The starting design is an antibody Fv modelled against phospholipase A2 from the bumblebee Bombus pensylvanicus.

Target sequence: IIYPGTLWCGNGNIANGTNELGLWKETDACCRTHDMCPDIIEAHGSKHGLTNPADYTRLNCECDEEFRHCLHNSGDAVSAAFVGRTYFTILGTQCFRLDYPIVKCKVKSTILRECKEYEFDTNAPQKYQWFDVLSY

Starting design: VH: QVQLVQSGAEVKKPGASVKVSCKASGYLSDNDSINWMRQAPGQGLEWMGWILIEDSLTKYADKFQGRVTFTLDTSISTAYMELSRLRSDDTAVYYCARGDYETAGLDYWGQGTLVTVSS VL: DVVMTQSPLSLPVTLGQPASISCRSSQSLVIFGGLQLLHWYLQKPGQSPQLLIYKVSNRFSGVPDRFSGSGSGTDFTLKISRVEAEDVGVYYCMQSSFLNFTFGQGTKLEIK

Here is the predicted structure of the unmutated complex.
Amino acid sequence: IIYPGTLWCGNGNIANGTNELGLWKETDACCRTHDMCPDIIEAHGSKHGLTNPADYTRLNCECDEEFRHCLHNSGDAVSAAFVGRTYFTILGTQCFRLDYPIVKCKVKSTILRECKEYEFDTNAPQKYQWFDVLSY
Amino acid sequence: QVQLVQSGAEVKKPGASVKVSCKASGYLSDNDSINWMRQAPGQGLEWMGWILIEDSLTKYADKFQGRVTFTLDTSISTAYMELSRLRSDDTAVYYCARGDYETAGLDYWGQGTLVTVSS
Amino acid sequence: DVVMTQSPLSLPVTLGQPASISCRSSQSLVIFGGLQLLHWYLQKPGQSPQLLIYKVSNRFSGVPDRFSGSGSGTDFTLKISRVEAEDVGVYYCMQSSFLNFTFGQGTKLEIK
């Protein structure tokens, strides 16, 4: 499913090539870049010693943070806000990255309960693990 | 728990404008929206658009684009809907409702405001 | 815009019997590979609409467990296991999966 006015946002794409963009070009470009994330774990797939329990693809945290930043800078403000709120706030996905092991969450969002700040065990080897994404 | 209280009924002539208020009490997250709907007599619900609490960004349903304006006054926790160039088929009950981030639905509704447009 | 089509539009029911209302969308409501923002509302006579079911199958706070929602993609169903007098009113489905939100036409439930 593709959001009206875009070729890349939503579930899959309908573009005729990587250079084609819909009517909301800045937001659609953000979605295109996000869709091209090189480090993903597909629905129910396994990679990096992690298993994705979700029915949708989860991405390396760098891709999701780039997506957030891209949407916040989009000149197509209405479409960007809708896409961003749906992905980050309503869906509430997780991303993965290599980091020191998480000991606990130090600061939680009072509203959505996602973790804003983690405590790490810097004496242990780094590993891939799941992190909450911040609300849009 | 959120309660939305709307302004009272209005009678208007064709060509005029109406401004309906929606005052929120209780907690509203910056991630929430205020949505506006209307219901003509004997008819179903019609979505008019939303305004985001965080930054007052608006989306209007295509049918109302160019005639409707949503605003917020955060100092008094009040949202406004102004509909211009009224015509007789704008006679309806107008509702505000909170667009909740958690449910993604319209969880708390105002009591409705009857706007009657008659010559 | 996504068109939401309800059936039936009028639903007379004997008190204590089950009721079922269908809602069909003109395109799939699935977004991001799993999220479906399909909701059900009840408007009792003389009242504002109230949320019953959100995200297809989740009962809103205070909604009796005789109400249940199901469905996927384009086809959704609201069921009432045993209709009570207080259930009389007009039921609406609504989607918020896309930028323009849309309601079904409504289903008027009444006791025969």
């Amino acid at each position: 499913i593709i959001y009206p006015g875009t070729l890349w946002c939503g579930n899959g794409n309908i573009a005729n090539g990587t250079n084609e963009l819909g009517l909301w070009k800045e937001t659609d470009a953000c979605c295109r870049t996000h869709d091209m994330c090189p480090d993903i774990i597909e629905a129910h797939g396994s990679k990096h010693g992690l298993t994705n329990p979700a029915d949708y693809t989860r991405l390396n945290c760098e891709c999701d943070e780039e997506f957030r930043h891209c949407l916040h800078n989009s000149g197509d403000a209405v479409s960007a806000a809708f896409v961003g709120r749906t992905y980050f706030t309503i869906l509430g996905t997780q991303c993965f990255r290599l980091d020191y092991p998480i000991v606990k969450c130090k600061v939680k969002s009072t509203i959505l309960r996602e973790c804003k700040e983690y405590e790490f065990d810097t004496n242990a080897p780094q590993k891939y693990q799941w992190f909450d994404v911040l609300s849009y | 728990q959120v309660q939305l209280v709307q302004s009272g009924a209005e009678v208007k002539k064709p060509g005029a404008s109406v401004k309906v208020s929606c005052k929120a009490s209780g907690y509203l997250s910056d991630n929430d929206s205020i949505n506006w709907m209307r219901q003509a007599p004997g008819q179903g619900l019609e979505w008019m658009g939303w305004i985001l609490i965080e930054d007052s960004l608006t989306k209007y349903a295509d049918k109302f684009q160019g005639r409707v304006t949503f605003t917020l006054d955060t100092s008094i926790s009040t949202a406004y809907m102004e509909l211009s160039r009224l015509r007789s088929d704008d006679t309806a009950v107008y509702y505000c409702a909170r667009g909740d981030y958690e449910t993604a639905g319209l969880d708390y509704w105002g009591q409705g405001t009857l706007v009657t447009v008659s010559s | 815009d996504v068109v939401m089509t309800q059936s039936p539009l009028s639903l007379p029911v004997t008190l204590g019997q089950p009721a079922s209302i269908s809602c069909r969308s003109s395109q799939s409501l699935v977004i991001f590979g799993g999220l479906q923002l399909l909701h059900w509302y009840l408007q009792k006579p003389g009242q504002s609409p109230q949320l019953l079911i959100y995200k297809v199958s989740n009962r809103f706070s205070g909604v009796p467990d005789r109400f249940s929602g199901s469905g996927s993609g384009t086809d959704f169903t609201l069921k009432i296991s045993r209709v009570e007098a207080e259930d009389v009113g007009v039921y609406y489905c609504m989607q918020s999966s896309f930028l323009n939100f849309t309601f079904g036409q409504g289903t008027k439930l009444e006791i025969k």

All structures and binding effects here are predictions, not measurements. Numbering is sequential along each chain; binder residues are marked VH or VL, and unmarked residues are the target's.

The Fv sits across a largely hydrophobic helical surface running from A77 to L91. The VH loops cover V78, R85 and T89 and reach loop residues I111 and L112. The VL loops meet F82, I90, L91 and the target's N-terminus. Each trial mutates the reference, the best design so far.

Trial 1. Does VH L52I/VL S97L weaken the hold on the target?

Prediction: Yes, greatly. VL L97 gains packing and a backbone hydrogen bond with W8, but VH I52 nearly loses R85 and the pose shifts. The bulkier VL side chain may force that shift, though neither mutation is isolated here.

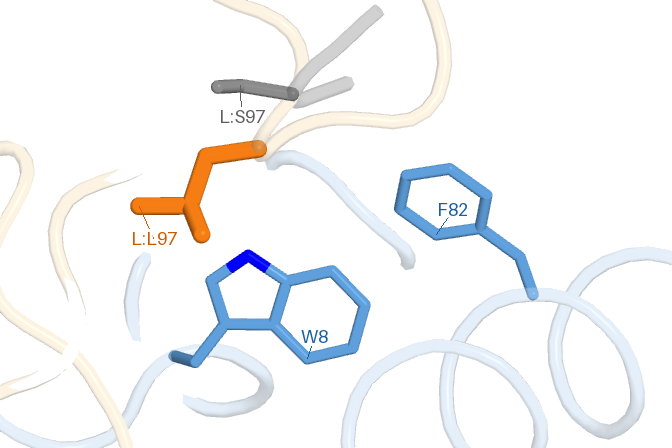
VL S97L beside W8 and F82, with the old side chain gray, the new one orange and target residues blue. The close-ups each come from a single predicted structure, whose polar contacts are dashed; the description keeps to bonds found in a majority of the models.

Trial 2. Could VH L52I/VL F98Y boost binding?

Prediction: No, binding likely stays level. VH I52 rests against R85 as leucine did, while VL Y98 keeps I1 and Y3 and adds P4. Both conservative swaps appear tolerated.

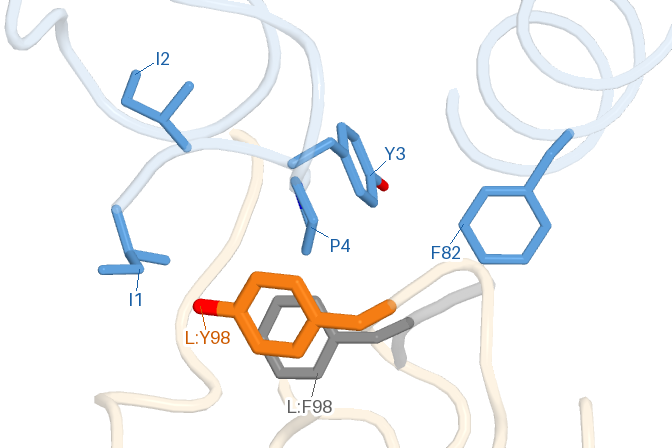
VL F98Y with I1, Y3 and P4.

Trial 3. How does VH N31L/Y101F compare with the reference in affinity?

Prediction: It slightly outperforms the reference and replaces it. In CDR-H1, VH L31 keeps T89 and the backbone hydrogen bond to R85, and adds L112. In CDR-H3, VH F101 retains tyrosine's packing but loses its hydrogen bond to the I111 backbone. Nonpolar side chains may suit this hydrophobic loop, although the credit cannot be divided.

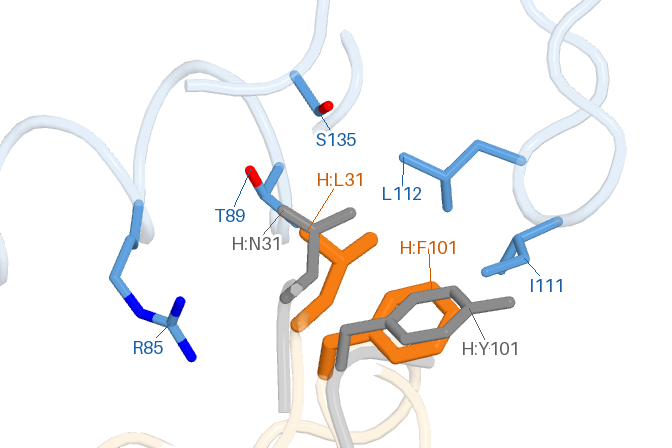
VH N31L/Y101F among R85, T89, I111 and L112.

Trial 4. Would VH F101P bind better or worse than the reference?

Prediction: Better, and the mutation is carried forward. Proline keeps T89 and L112 but gives up I111, which VH S29 and VH L31 now contact. Its compact ring may restrain CDR-H3 while making room for CDR-H1.

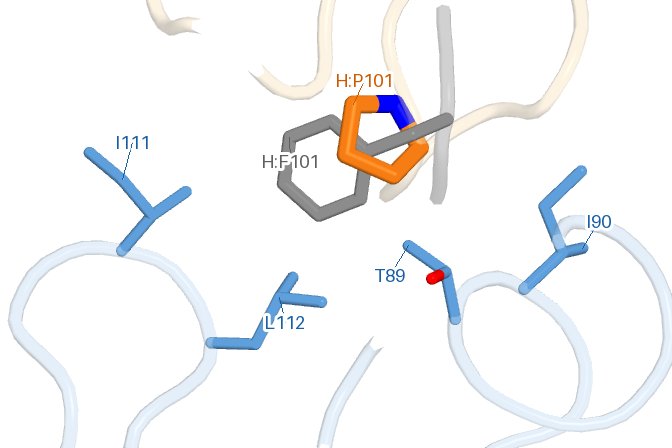
VH F101P near T89, I111 and L112.

Trial 5. Does VH L31Y/G99E loosen the binder's grip?

Prediction: No, the grip is about the same. VH E99 forms a salt bridge with R85, where glycine had no steady contact. However, VH Y31 loses I111 and VH L52 leaves R85, so gains and losses may cancel.

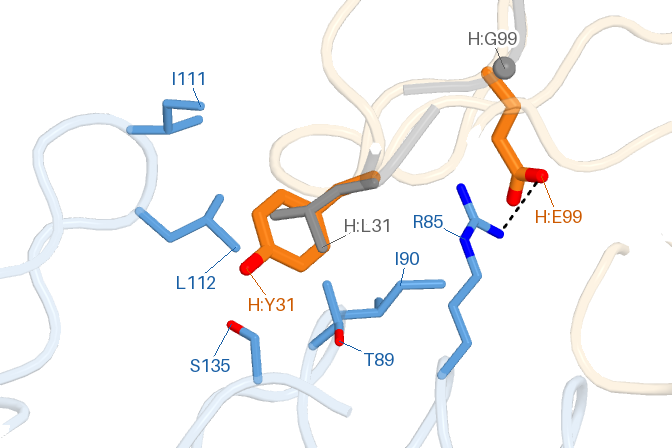
VH L31Y/G99E with R85, T89 and I111.

Trial 6. Could VL F98L strengthen binding?

Prediction: No, binding likely holds steady. Leucine in this CDR-L3 position still covers I1 and Y3 and adds P4, suggesting that the target's N-terminus does not require an aromatic partner.

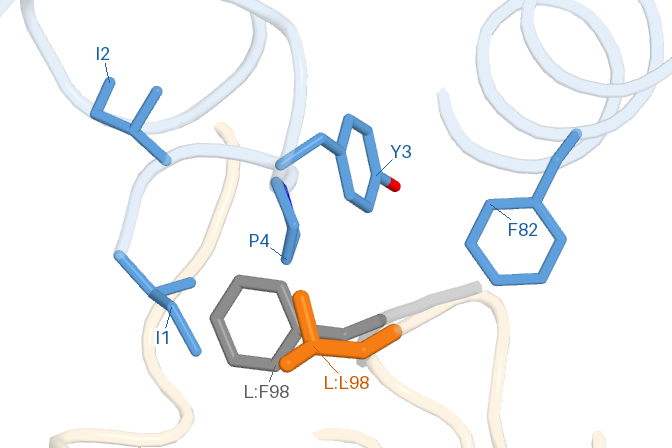
VL F98L beside I1, Y3 and P4.

Trial 7. How does the affinity of VH L31S/L57I compare with the reference?

Prediction: It matches closely. VH S31 loses leucine's packing but keeps the backbone hydrogen bond to R85. In CDR-H2, VH I57 holds V78 and trades A77 for A81. The lost packing seems either dispensable or offset elsewhere.

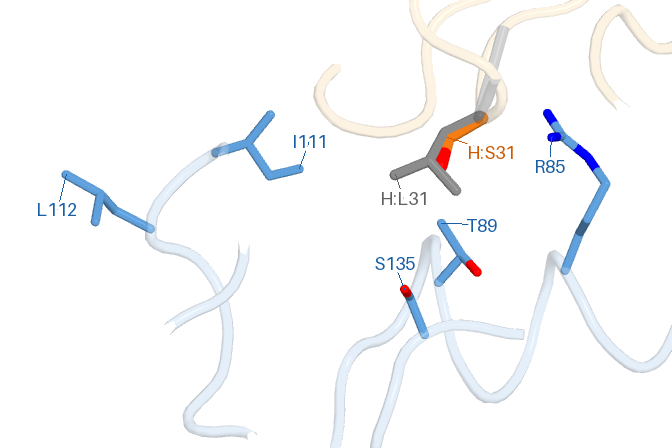
VH L31S with R85, T89, I111 and L112.

Trial 8. Would VH L31R/VL L99Y bind better or worse?

Prediction: Worse than the reference. VH R31 gains a salt bridge with E114 and hydrogen bonds to S109 and S135, but leaves T89, I111 and L112 and approaches the positively charged K116. VL Y99 extends beyond F82 to Y3, P4 and S79. Charge repulsion or the cost of burying polar groups could outweigh the new contacts, and either mutation may be responsible.

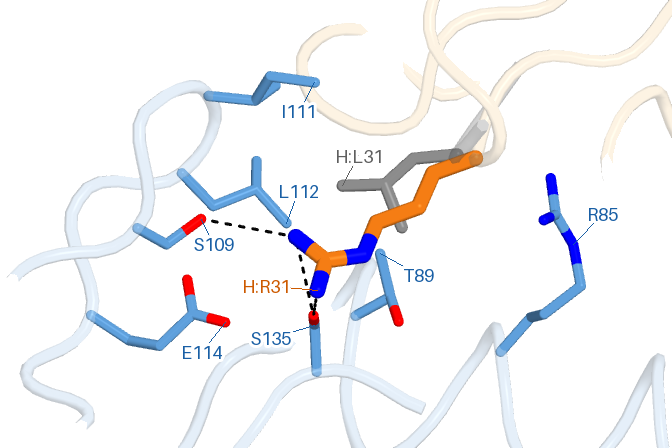
VH L31R among R85, S109, E114 and S135.

Trial 9. Does VH L31N reduce the hold on the target?

Prediction: No, it is essentially unaffected. The original asparagine keeps T89 and the backbone hydrogen bond to R85 while losing I111, L112 and S135. Leucine's extra reach apparently adds little in this background.

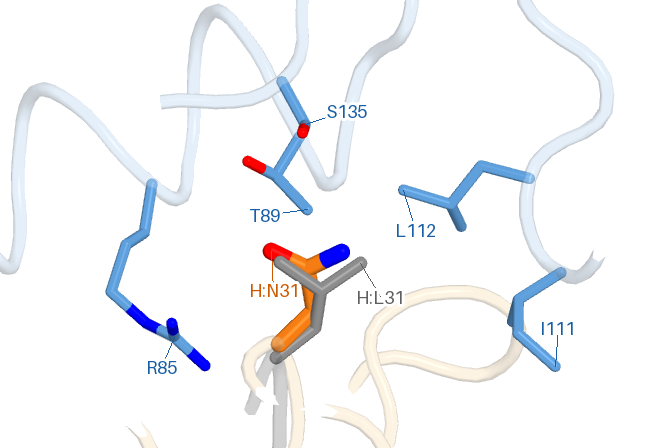
VH L31N near R85, T89 and L112.

Trial 10. Could VH A104Y improve binding?

Prediction: No, it likely reduces binding sharply. Alanine in CDR-H3 sits against I90; tyrosine keeps that contact and adds a hydrogen bond to the I90 backbone, while VH P101 loses L112. These contacts hardly explain so large a drop, but the space may suit only a small side chain.

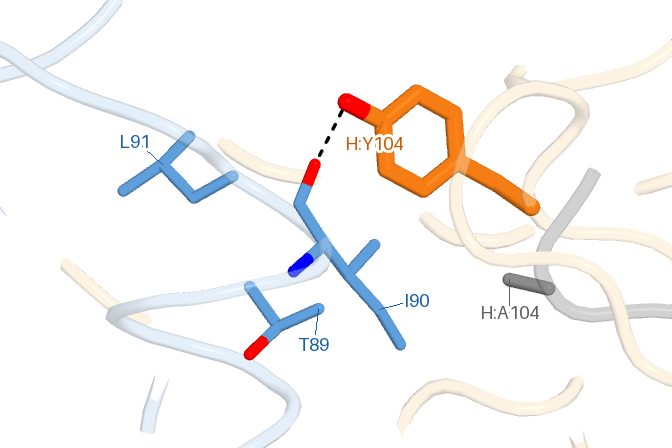
VH A104Y beside T89, I90 and L91.

Trial 11. Where does VH S29Y stand against the reference in affinity?

Prediction: The two match closely. Tyrosine touches I111 just as serine does, so the larger ring finds no additional partner from this CDR-H1 position.

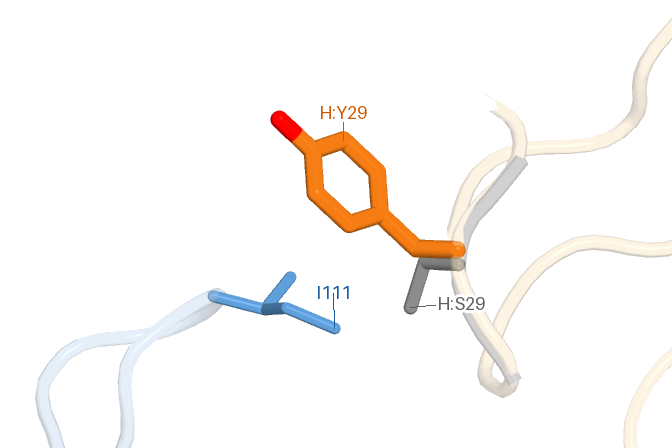
VH S29Y with I111.

Trial 12. Would VH L52I alone bind better or worse?

Prediction: Neither; about the same. Both isomers lie against R85. This points toward VL S97L as the source of the loss in trial 1, although the reference has since changed.

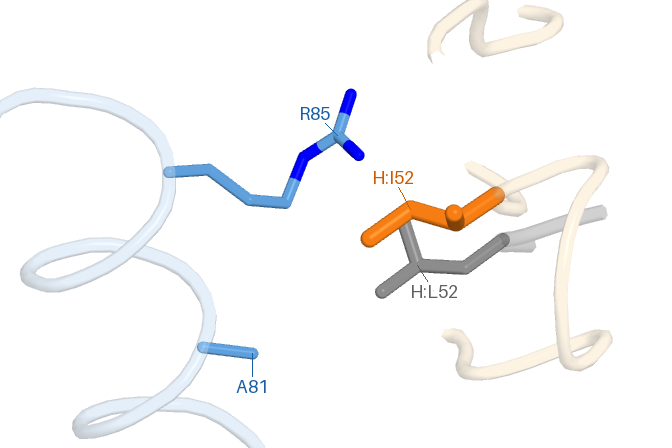
VH L52I near A81 and R85.

Trial 13. Does VH G99Q/VL G34F weaken the hold?

Prediction: No, the hold becomes firmer, and this is the new reference. VH Q99 hydrogen-bonds to R85, while VL F34 in CDR-L1 lies against D55 and Y56. Neither glycine offered much contact. An amide suits arginine's hydrogen-bond donors and a phenyl ring suits tyrosine, so either mutation or both could contribute.

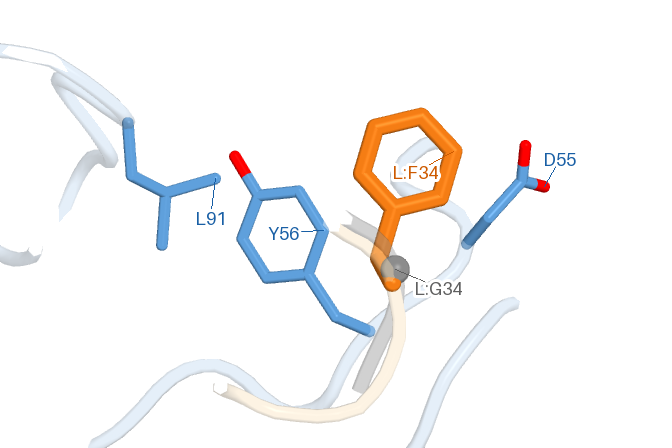
VL G34F with D55, Y56 and L91.

Trial 14. Could VL L99F boost binding?

Prediction: No, it likely reduces binding slightly. Phenylalanine keeps F82 and exchanges W24 for Y3 and S79, while VH Q99 loses its hydrogen bond to R85. Together with trial 8, this suggests that leucine fits here better than an aromatic ring.

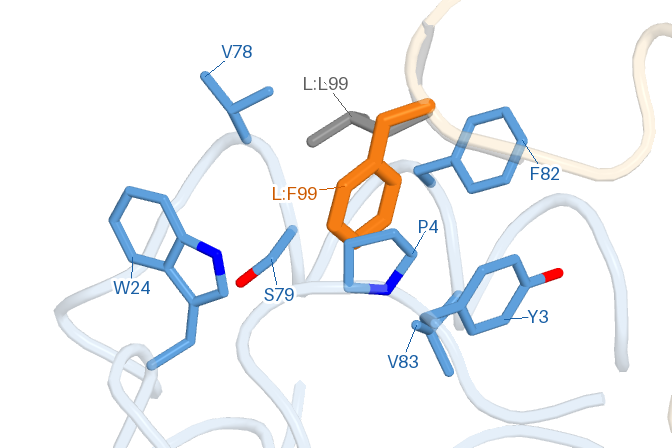
VL L99F among Y3, W24, S79 and F82.

Trial 15. How does VH Q99R/VL F34G compare in affinity?

Prediction: It closely matches the reference, which is retained. VH R99 loses the hydrogen bond to R85, and VL G34 only grazes D55 and Y56. New contacts with R85, including a salt bridge from VH E54 and a backbone hydrogen bond from VH D30, may compensate.

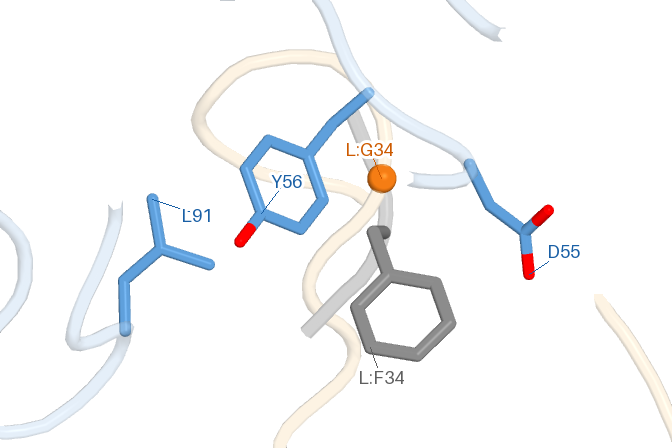
VL F34G beside D55 and Y56.

Trial 16. Would VH S29L/VL F98L bind better or worse?

Prediction: Neither; about the same. VH L29 loses serine's faint contact with I111, and VL L98 leaves I1, Y3 and P4 for L7 as the pose shifts. A new salt bridge between VH K59 and E20 may offset the losses.

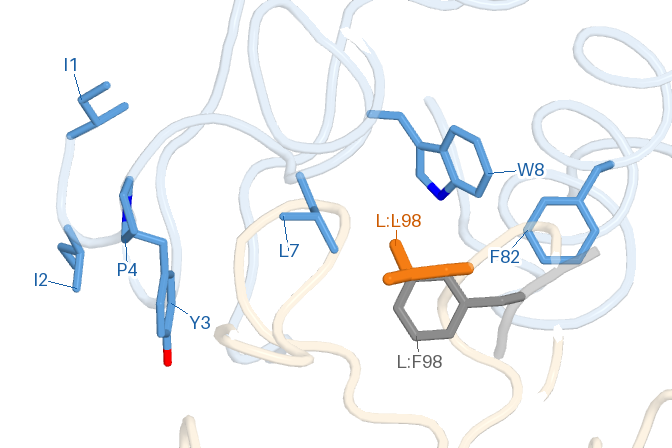
VL F98L with I1, Y3, P4 and L7.

The best design comes from trial 13 and carries VH N31L/G99Q/Y101P and VL G34F. It is predicted to bind far better than the start, with a confidently modelled interface.

Final design: VH: QVQLVQSGAEVKKPGASVKVSCKASGYLSDLDSINWMRQAPGQGLEWMGWILIEDSLTKYADKFQGRVTFTLDTSISTAYMELSRLRSDDTAVYYCARQDPETAGLDYWGQGTLVTVSS VL: DVVMTQSPLSLPVTLGQPASISCRSSQSLVIFGFLQLLHWYLQKPGQSPQLLIYKVSNRFSGVPDRFSGSGSGTDFTLKISRVEAEDVGVYYCMQSSFLNFTFGQGTKLEIK

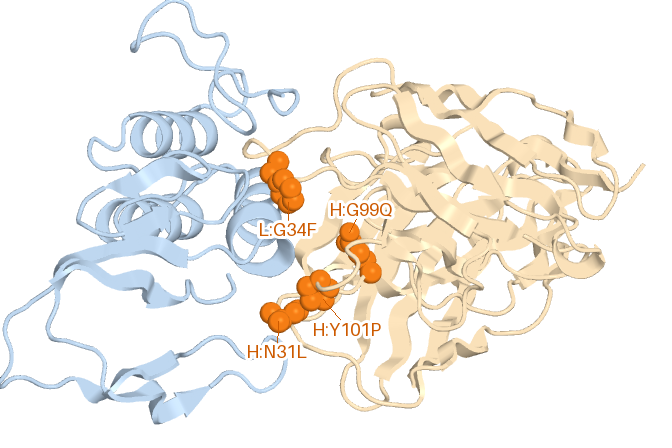
The final complex, with the target pale blue, the binder pale orange and side chains that differ from the start as orange spheres.

Against this target, the predictions favor hydrophobic cover for the helical surface: VH W50 and VH L57 at V78, VL L99 and VL F101 at F82, VL F32 at T86 and Y87, and small VH A104 at I90. They favor compact VH P101 beside T89 and L112 and, as a pair, polar VH Q99 at R85 with aromatic VL F34 at Y56, though other contacts may substitute for that pair.

VH position 31 keeps its backbone hydrogen bond to R85 with every side chain tried, and VL position 98 accepts leucine or an aromatic ring. The predictions disfavor tyrosine at VH 104, aromatic rings at VL 99 and, less certainly, leucine at VL 97 and arginine at VH 31, even though each adds new contacts.